Fitting an antibody to a tetratricopeptide repeat protein

The surface this antibody Fv covered, on a tetratricopeptide repeat protein from Fusobacteriaceae, was a hydrophobic helix face flanked by aspartate-bearing loops. Every structure here was modeled, and every binding outcome is a prediction from those models, not a measurement.

Target: MELLEDSQNVELLRELGAILYYSKRDEEAITIYEKLLKLDSENHNFMAFLGYLHYELEEHSVAVNYFNRALDVAPDSPFIYFLLGNAHSRSGNIMEAIRSYDFAIFLDLDIYTAHLDFAKKYEDMGRKKRALQEYITAYEIDPRDKDIELKINKLKQETA

Starting design: VH: QVQLQESGPGLVKPSETLSLTCSVSGGPDKRDIWTWIRQPPGKGLEWVGYILNRKVIKYNPSLKSRITISVAPSKNHFSLELTSMTAADTAVYYCARLNPEYPFSFDYWGQGTLVTVSS VL: DIVMTQSPVSLPVTPGEPASISCNSSQSLLRSDGRTYLDWYLQKPGQSPKLMIYLVSNRDFGVPDRFSGSGSGTDFTLKISRVEAEDVGVYYCMQRTRRPATFGPGTRVDIK

In silico complex, binder last:
Amino acid sequence: MELLEDSQNVELLRELGAILYYSKRDEEAITIYEKLLKLDSENHNFMAFLGYLHYELEEHSVAVNYFNRALDVAPDSPFIYFLLGNAHSRSGNIMEAIRSYDFAIFLDLDIYTAHLDFAKKYEDMGRKKRALQEYITAYEIDPRDKDIELKINKLKQETA
Amino acid sequence: QVQLQESGPGLVKPSETLSLTCSVSGGPDKRDIWTWIRQPPGKGLEWVGYILNRKVIKYNPSLKSRITISVAPSKNHFSLELTSMTAADTAVYYCARLNPEYPFSFDYWGQGTLVTVSS
Amino acid sequence: DIVMTQSPVSLPVTPGEPASISCNSSQSLLRSDGRTYLDWYLQKPGQSPKLMIYLVSNRDFGVPDRFSGSGSGTDFTLKISRVEAEDVGVYYCMQRTRRPATFGPGTRVDIK
Repeated sequence: MELLEDSQNVELLRELGAILYYSKRDEEAITIYEKLLKLDSENHNFMAFLGYLHYELEEHSVAVNYFNRALDVAPDSPFIYFLLGNAHSRSGNIMEAIRSYDFAIFLDLDIYTAHLDFAKKYEDMGRKKRALQEYITAYEIDPRDKDIELKINKLKQETA
Repeated sequence: QVQLQESGPGLVKPSETLSLTCSVSGGPDKRDIWTWIRQPPGKGLEWVGYILNRKVIKYNPSLKSRITISVAPSKNHFSLELTSMTAADTAVYYCARLNPEYPFSFDYWGQGTLVTVSS
Repeated sequence: DIVMTQSPVSLPVTPGEPASISCNSSQSLLRSDGRTYLDWYLQKPGQSPKLMIYLVSNRDFGVPDRFSGSGSGTDFTLKISRVEAEDVGVYYCMQRTRRPATFGPGTRVDIK
């Protein structure tokens, strides 16, 4: 009986957490996912999303800790290595960022496309500074796409 | 320095299961990628599969239905099982470390063990 | 699978003379990070393979500077500026851009 209620509570909390994240209510989403992790303490996806929410709040050392815990459970998760790379990059830990991205690549993540997908998501959410950072990183990986260069120039003017 | 040594039977009958063990000095570090590679006689090298953080990550797709790679009960070695052996599986089998620090290259290899499949 | 080819199959060389080995891939070895994942290994007689060159052109620790790698896209070259007796063996290129990692068929370097 209690276990069935906990399972339903997990699904409702996941849905609430997603709504809070897309509404830019990151601190409330953290509270929800902390409850989720208490209910399922080995869930690497909850750890990774908590890490990502802390990353959005510029709490990079907390984010790195959550991502490393997630990778202890699921070391074959290229997207978590990508997020860890982002957190290290924003913290100025360049060698750790390179290592994290190298693992993501080794596990077959296309990091160029991942940065572009995040840039487009951040634009759609109205997070222009974050979008700019992702477009710049993608352009540094492959500078051949002139449309990305135009996006960078436009976003630089809009965020100056 | 890392030292690797393969051990197991040199002769396997067709349709039987190959079981090999790789001993790693100081035990297989969870941060490294531990790999099986084979070389058929007179031919090139073929990647078999690897394990990271004591969990199997990837198998060669051509072999994946027949492979099991695991950490043995002792934390000092990892293992390969390959089922349904045929003459095409005759090869020298190497274990190797794929070093993640950079450049994800095979920096340490065992001496290799020849496995022959014959009736 | 990415198919790797090498030429020549066999390369007899007079000591002190240069040697050049070609490696081709069936598709580009450039990955999304802007790097090209092509390595070279030497397997001396009776030994396991040993890393020589990684990421096209970087020599591993202890590899003499007479070895150099170059290339891009699908076409790669290993050069030995002056072959020595200790350079005898089979040279393999290997790609790790896409799984499974695949090796070329090898080029045997021998002394004439």

H: and L: mark the antibody's heavy and light chains, and target residues have no prefix. Numbering runs sequentially along each chain.

At the start, the heavy chain surrounded F103 and F106, while light-chain arginines paired with D102 and D108. Each mutant was built on the best design so far.

The first mutant, H:L52->K + H:K58->P + H:L98->A, was predicted to be harmful. The two leucines had rested on F103 and F106, and the mutant could not be placed reliably. Adding charge and removing bulk beside those rings may have hurt, as may the proline's constraint on CDR-H2.

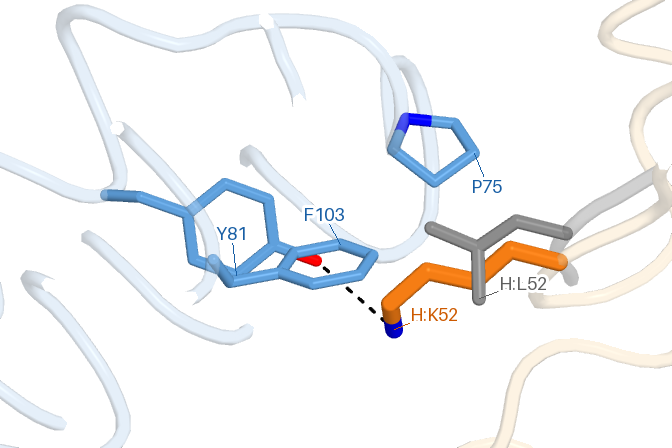
H:L52->K near P75, Y81 and F103, with the old side chain gray, the new one orange and target residues blue. Each close-up shows one of several predicted models, with close polar atoms joined by dashes; only those that persist from model to model count as bonds in the text.

H:L52->F + H:L98->I was expected to enhance affinity, and both mutations were kept. In CDR-H2, H:F52 reached P75 and L107 as well as F103, while H:I98 in CDR-H3 stayed against F106. Broader hydrophobic coverage plausibly helped, though neither mutation was tested alone.

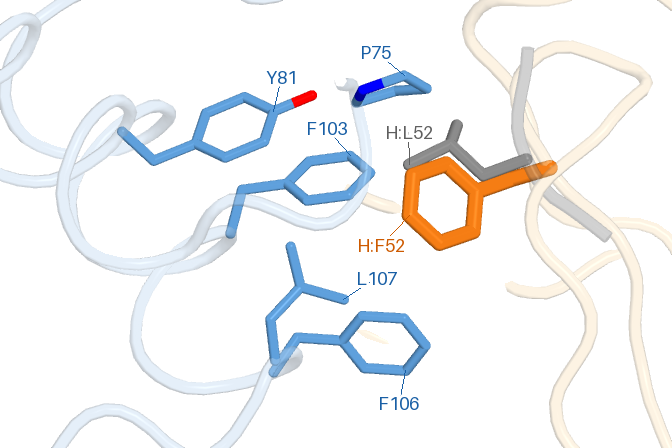
H:L52->F among P75, F103, F106 and L107.

With H:R31->Y + H:I33->Y + H:F104->I, predicted binding was much weaker. H:I33 and H:F104 had both touched F103 and F106. No dependable complex emerged, perhaps because too much changed around those rings at once.

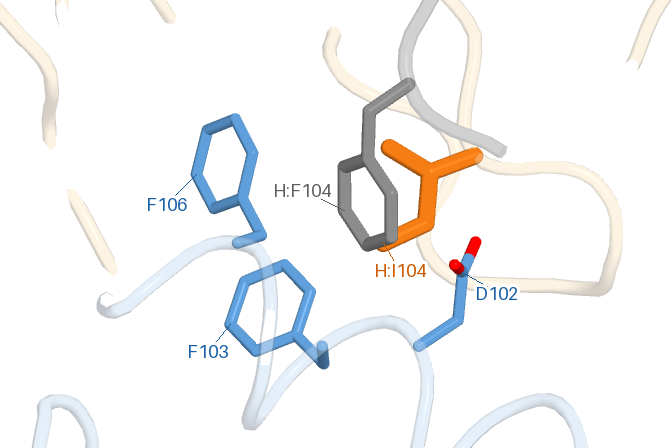
H:F104->I beside D102, F103 and F106.

H:Y50->K + L:S32->D + L:G34->T was expected to reduce affinity sharply, and its placement was uncertain. Lysine replaced a ring lying against F106, and aspartate replaced a hydrogen-bond partner of D110. Either charge could have been a poor match.

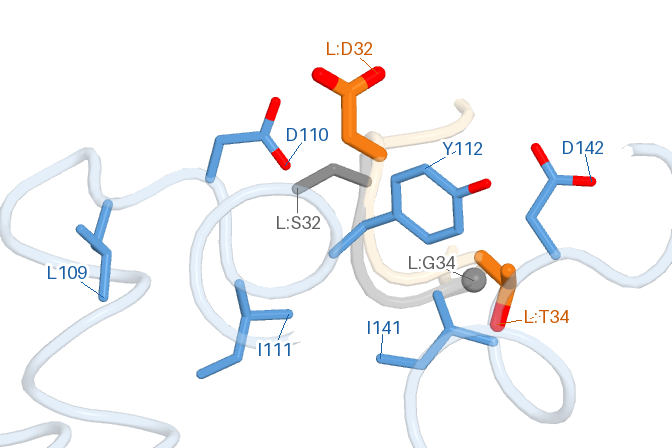
L:S32->D + L:G34->T laid onto the earlier pose, near D110 and I141.

H:F104->W + L:G34->S was predicted to be very harmful, with no convincing binding mode. Tryptophan may have crowded D102, F103 and F106, or CDR-L1 may have lost a useful glycine conformation near I141.

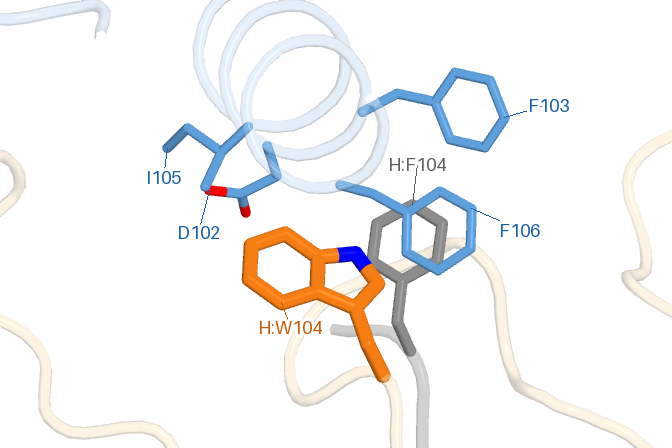
H:F104->W beside D102, F103, I105 and F106.

Predicted binding was also far weaker for H:K58->Q + H:I98->K. This removed a salt bridge to D76 and put a charge where isoleucine had met F106. Burying an unpaired charge is usually costly, but there was no trustworthy model to confirm that here.

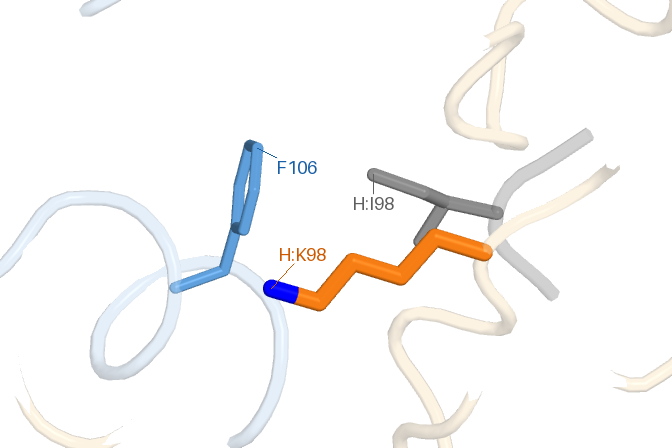
H:I98->K next to F106.

H:F52->M alone was expected to reduce affinity greatly. Methionine still reached P75, F103 and L107 and added D76, but H:K55 lost its hydrogen bond to the V73 backbone. The contacts hardly explain so large a drop. A flat, rigid ring may simply have fitted better than a flexible chain.

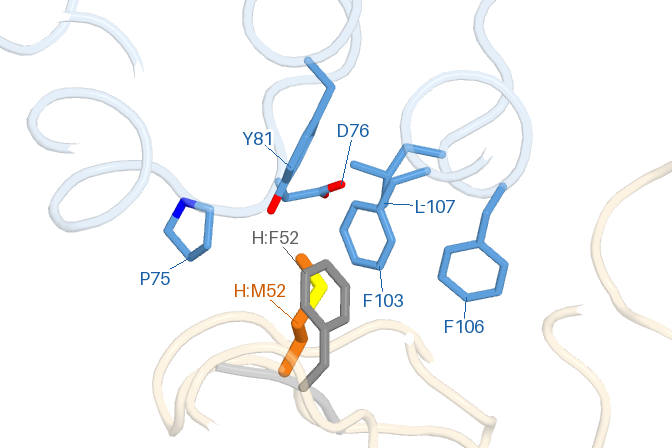
H:F52->M among P75, D76, F103 and L107.

H:V56->S + H:F104->L gave much weaker predicted binding and no reliable complex. H:V56 in CDR-H2 had leaned on P75 and D76, and a small polar serine might have lost that support. Its effect could not be separated from the leucine's.

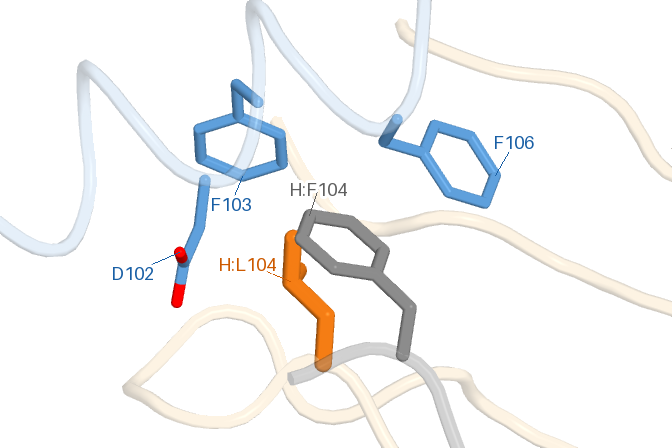
H:F104->L beside D102, F103 and F106.

H:I33->F + H:I98->V + L:G34->R was predicted to be harmful. Both heavy-chain positions kept their partners, and the arginine hydrogen-bonded to the I141 backbone and reached D142 and P143. However, H:F52 lost L107 and H:K58 lost its salt bridge to D76, which may have outweighed the gains at the edge.

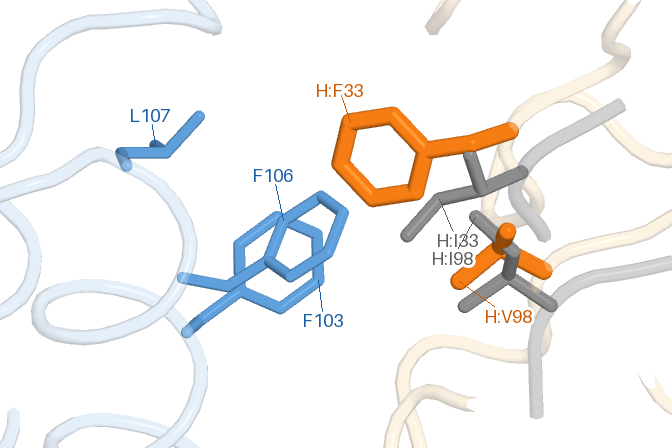
H:I33->F + H:I98->V near F103, F106 and L107.

H:V56->N + H:K58->H + L:R35->N was expected to reduce affinity severely, and no clear arrangement was found. It gave up the valine against P75 and the positive charges paired with D76 and D102, probably loosening both chains' hold.

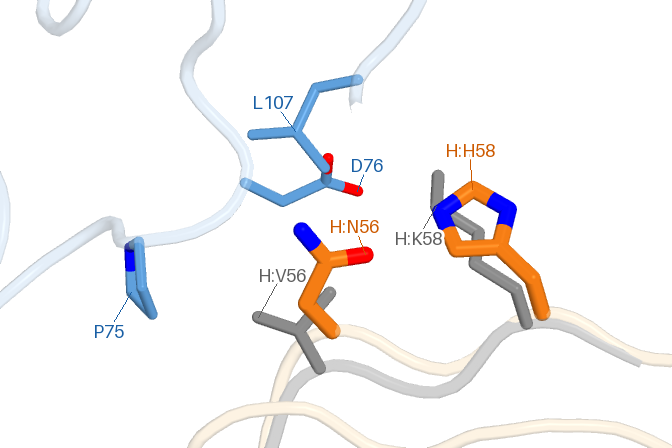
H:V56->N + H:K58->H laid onto the earlier pose, near P75, D76 and L107.

For H:V56->S + L:R35->L, predicted binding was again far weaker and the position unresolved. H:K58 remained this time, suggesting that losing the valine, the salt bridge to D102, or both was damaging enough.

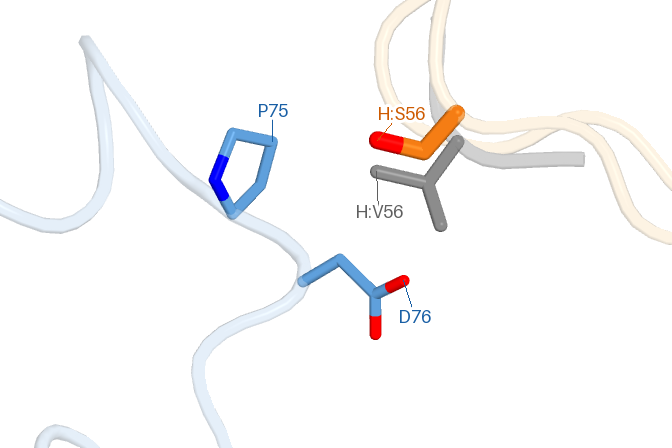
H:V56->S laid onto the earlier pose, beside P75 and D76.

L:L30->V was predicted to be helpful and joined the best design so far. Neither side chain held a steady target contact, but nearby L:S32 gained a hydrogen bond to the backbone of target L109, while H:I98 lost touch with F106. The smaller residue may have let CDR-L1 settle more favorably.

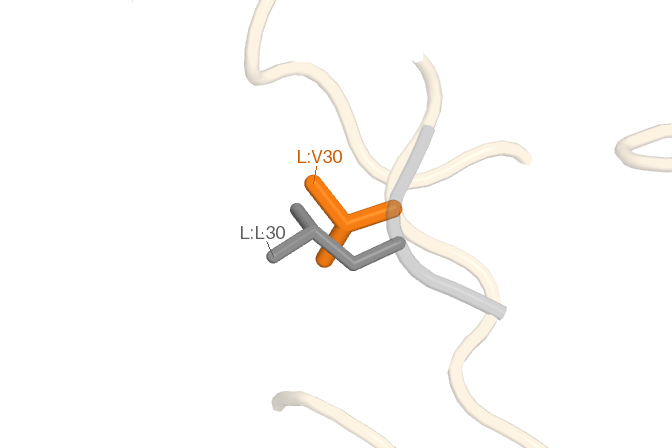
L:L30->V, with no target residue close enough to draw.

L:S32->D was expected to reduce affinity. Serine had hydrogen-bonded to the backbones of L109 and I111. Aspartate kept only the I111 bond and sat close to D110, and L:R31 lost its salt bridge to D108. Repulsion from this acidic loop was the likely cause.

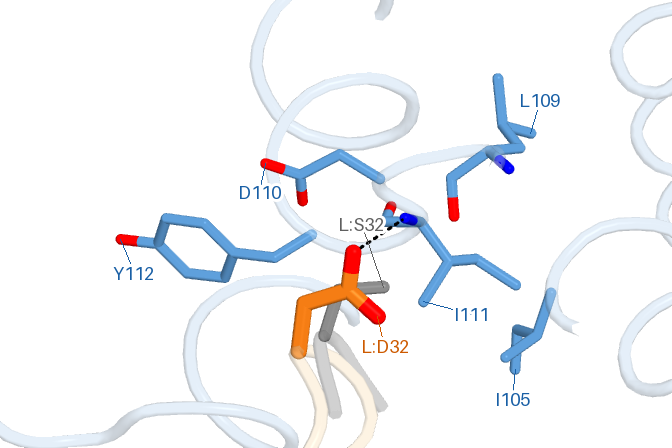
L:S32->D beside L109, D110 and I111.

H:Y50->G + L:S32->V + L:R99->S was predicted to be very harmful. Glycine abandoned F106, valine traded hydrogen bonds for packing around Y101 and I111, and serine in CDR-L3 offered D108 a hydrogen bond in place of a salt bridge. The antibody shifted and H:K58 left D76, losses the new contacts apparently could not repay.

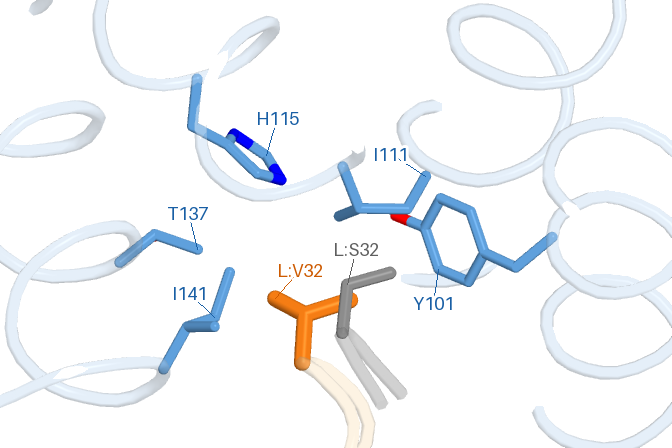
L:S32->V near Y101, I111, H115 and T137, with the old binder laid onto the new pose.

With H:P100->G + H:F104->L + L:A101->L, predicted binding was stronger, and all three were kept. Proline had touched F103, whereas glycine's backbone hydrogen-bonded to target R99. H:L104 retained D102 and F103 but not F106, and L:L101, like the alanine, made no lasting contact. H:Y102 now reached I98, though H:R31 came near the like-charged R99. A more flexible CDR-H3 may have seated better, but no single mutation can take the credit.

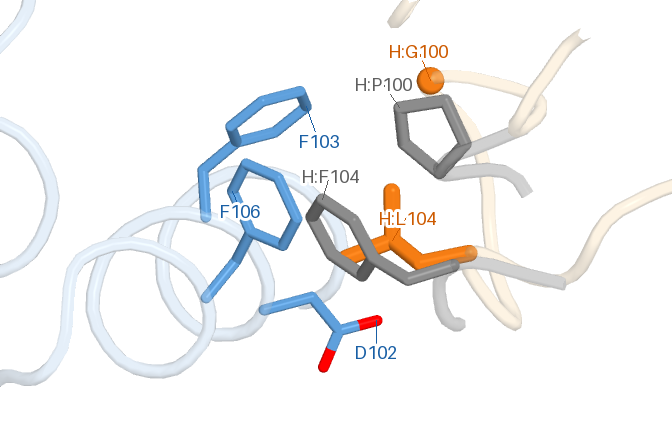
H:F104->L + H:P100->G near D102, F103 and F106.

That mutant was the best overall, carrying H:L52->F + H:L98->I + H:P100->G + H:F104->L + L:L30->V + L:A101->L. Its predicted binding was far stronger than the starting design's, with moderate confidence in the modeled interface.

Final design: VH: QVQLQESGPGLVKPSETLSLTCSVSGGPDKRDIWTWIRQPPGKGLEWVGYIFNRKVIKYNPSLKSRITISVAPSKNHFSLELTSMTAADTAVYYCARINGEYPLSFDYWGQGTLVTVSS VL: DIVMTQSPVSLPVTPGEPASISCNSSQSLVRSDGRTYLDWYLQKPGQSPKLMIYLVSNRDFGVPDRFSGSGSGTDFTLKISRVEAEDVGVYYCMQRTRRPLTFGPGTRVDIK

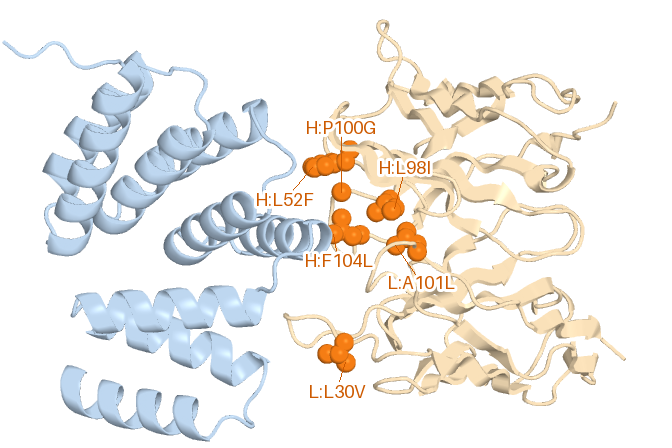
The final complex, with the target pale blue, the binder pale orange and side chains changed from the start as orange spheres.

For this target, the predictions favored hydrophobic cover over F103 and F106, supplied by H:I33, H:Y50, H:F52 and H:L104, with H:V56 against P75. The clearest preference was phenylalanine over methionine at H:52. Around that core they favored positive partners for the aspartates: H:K58 for D76, L:R35 for D102, and L:R31 and L:R99 for D108. They also favored a small, neutral hydrogen bonder at L:32, with valine nearby at L:30.

The models argued against an acid beside D110. On the less direct evidence of combined mutations, they also disfavored lysine against the central rings, polar residues at H:56, and giving up the surrounding salt bridges, even when new contacts appeared elsewhere.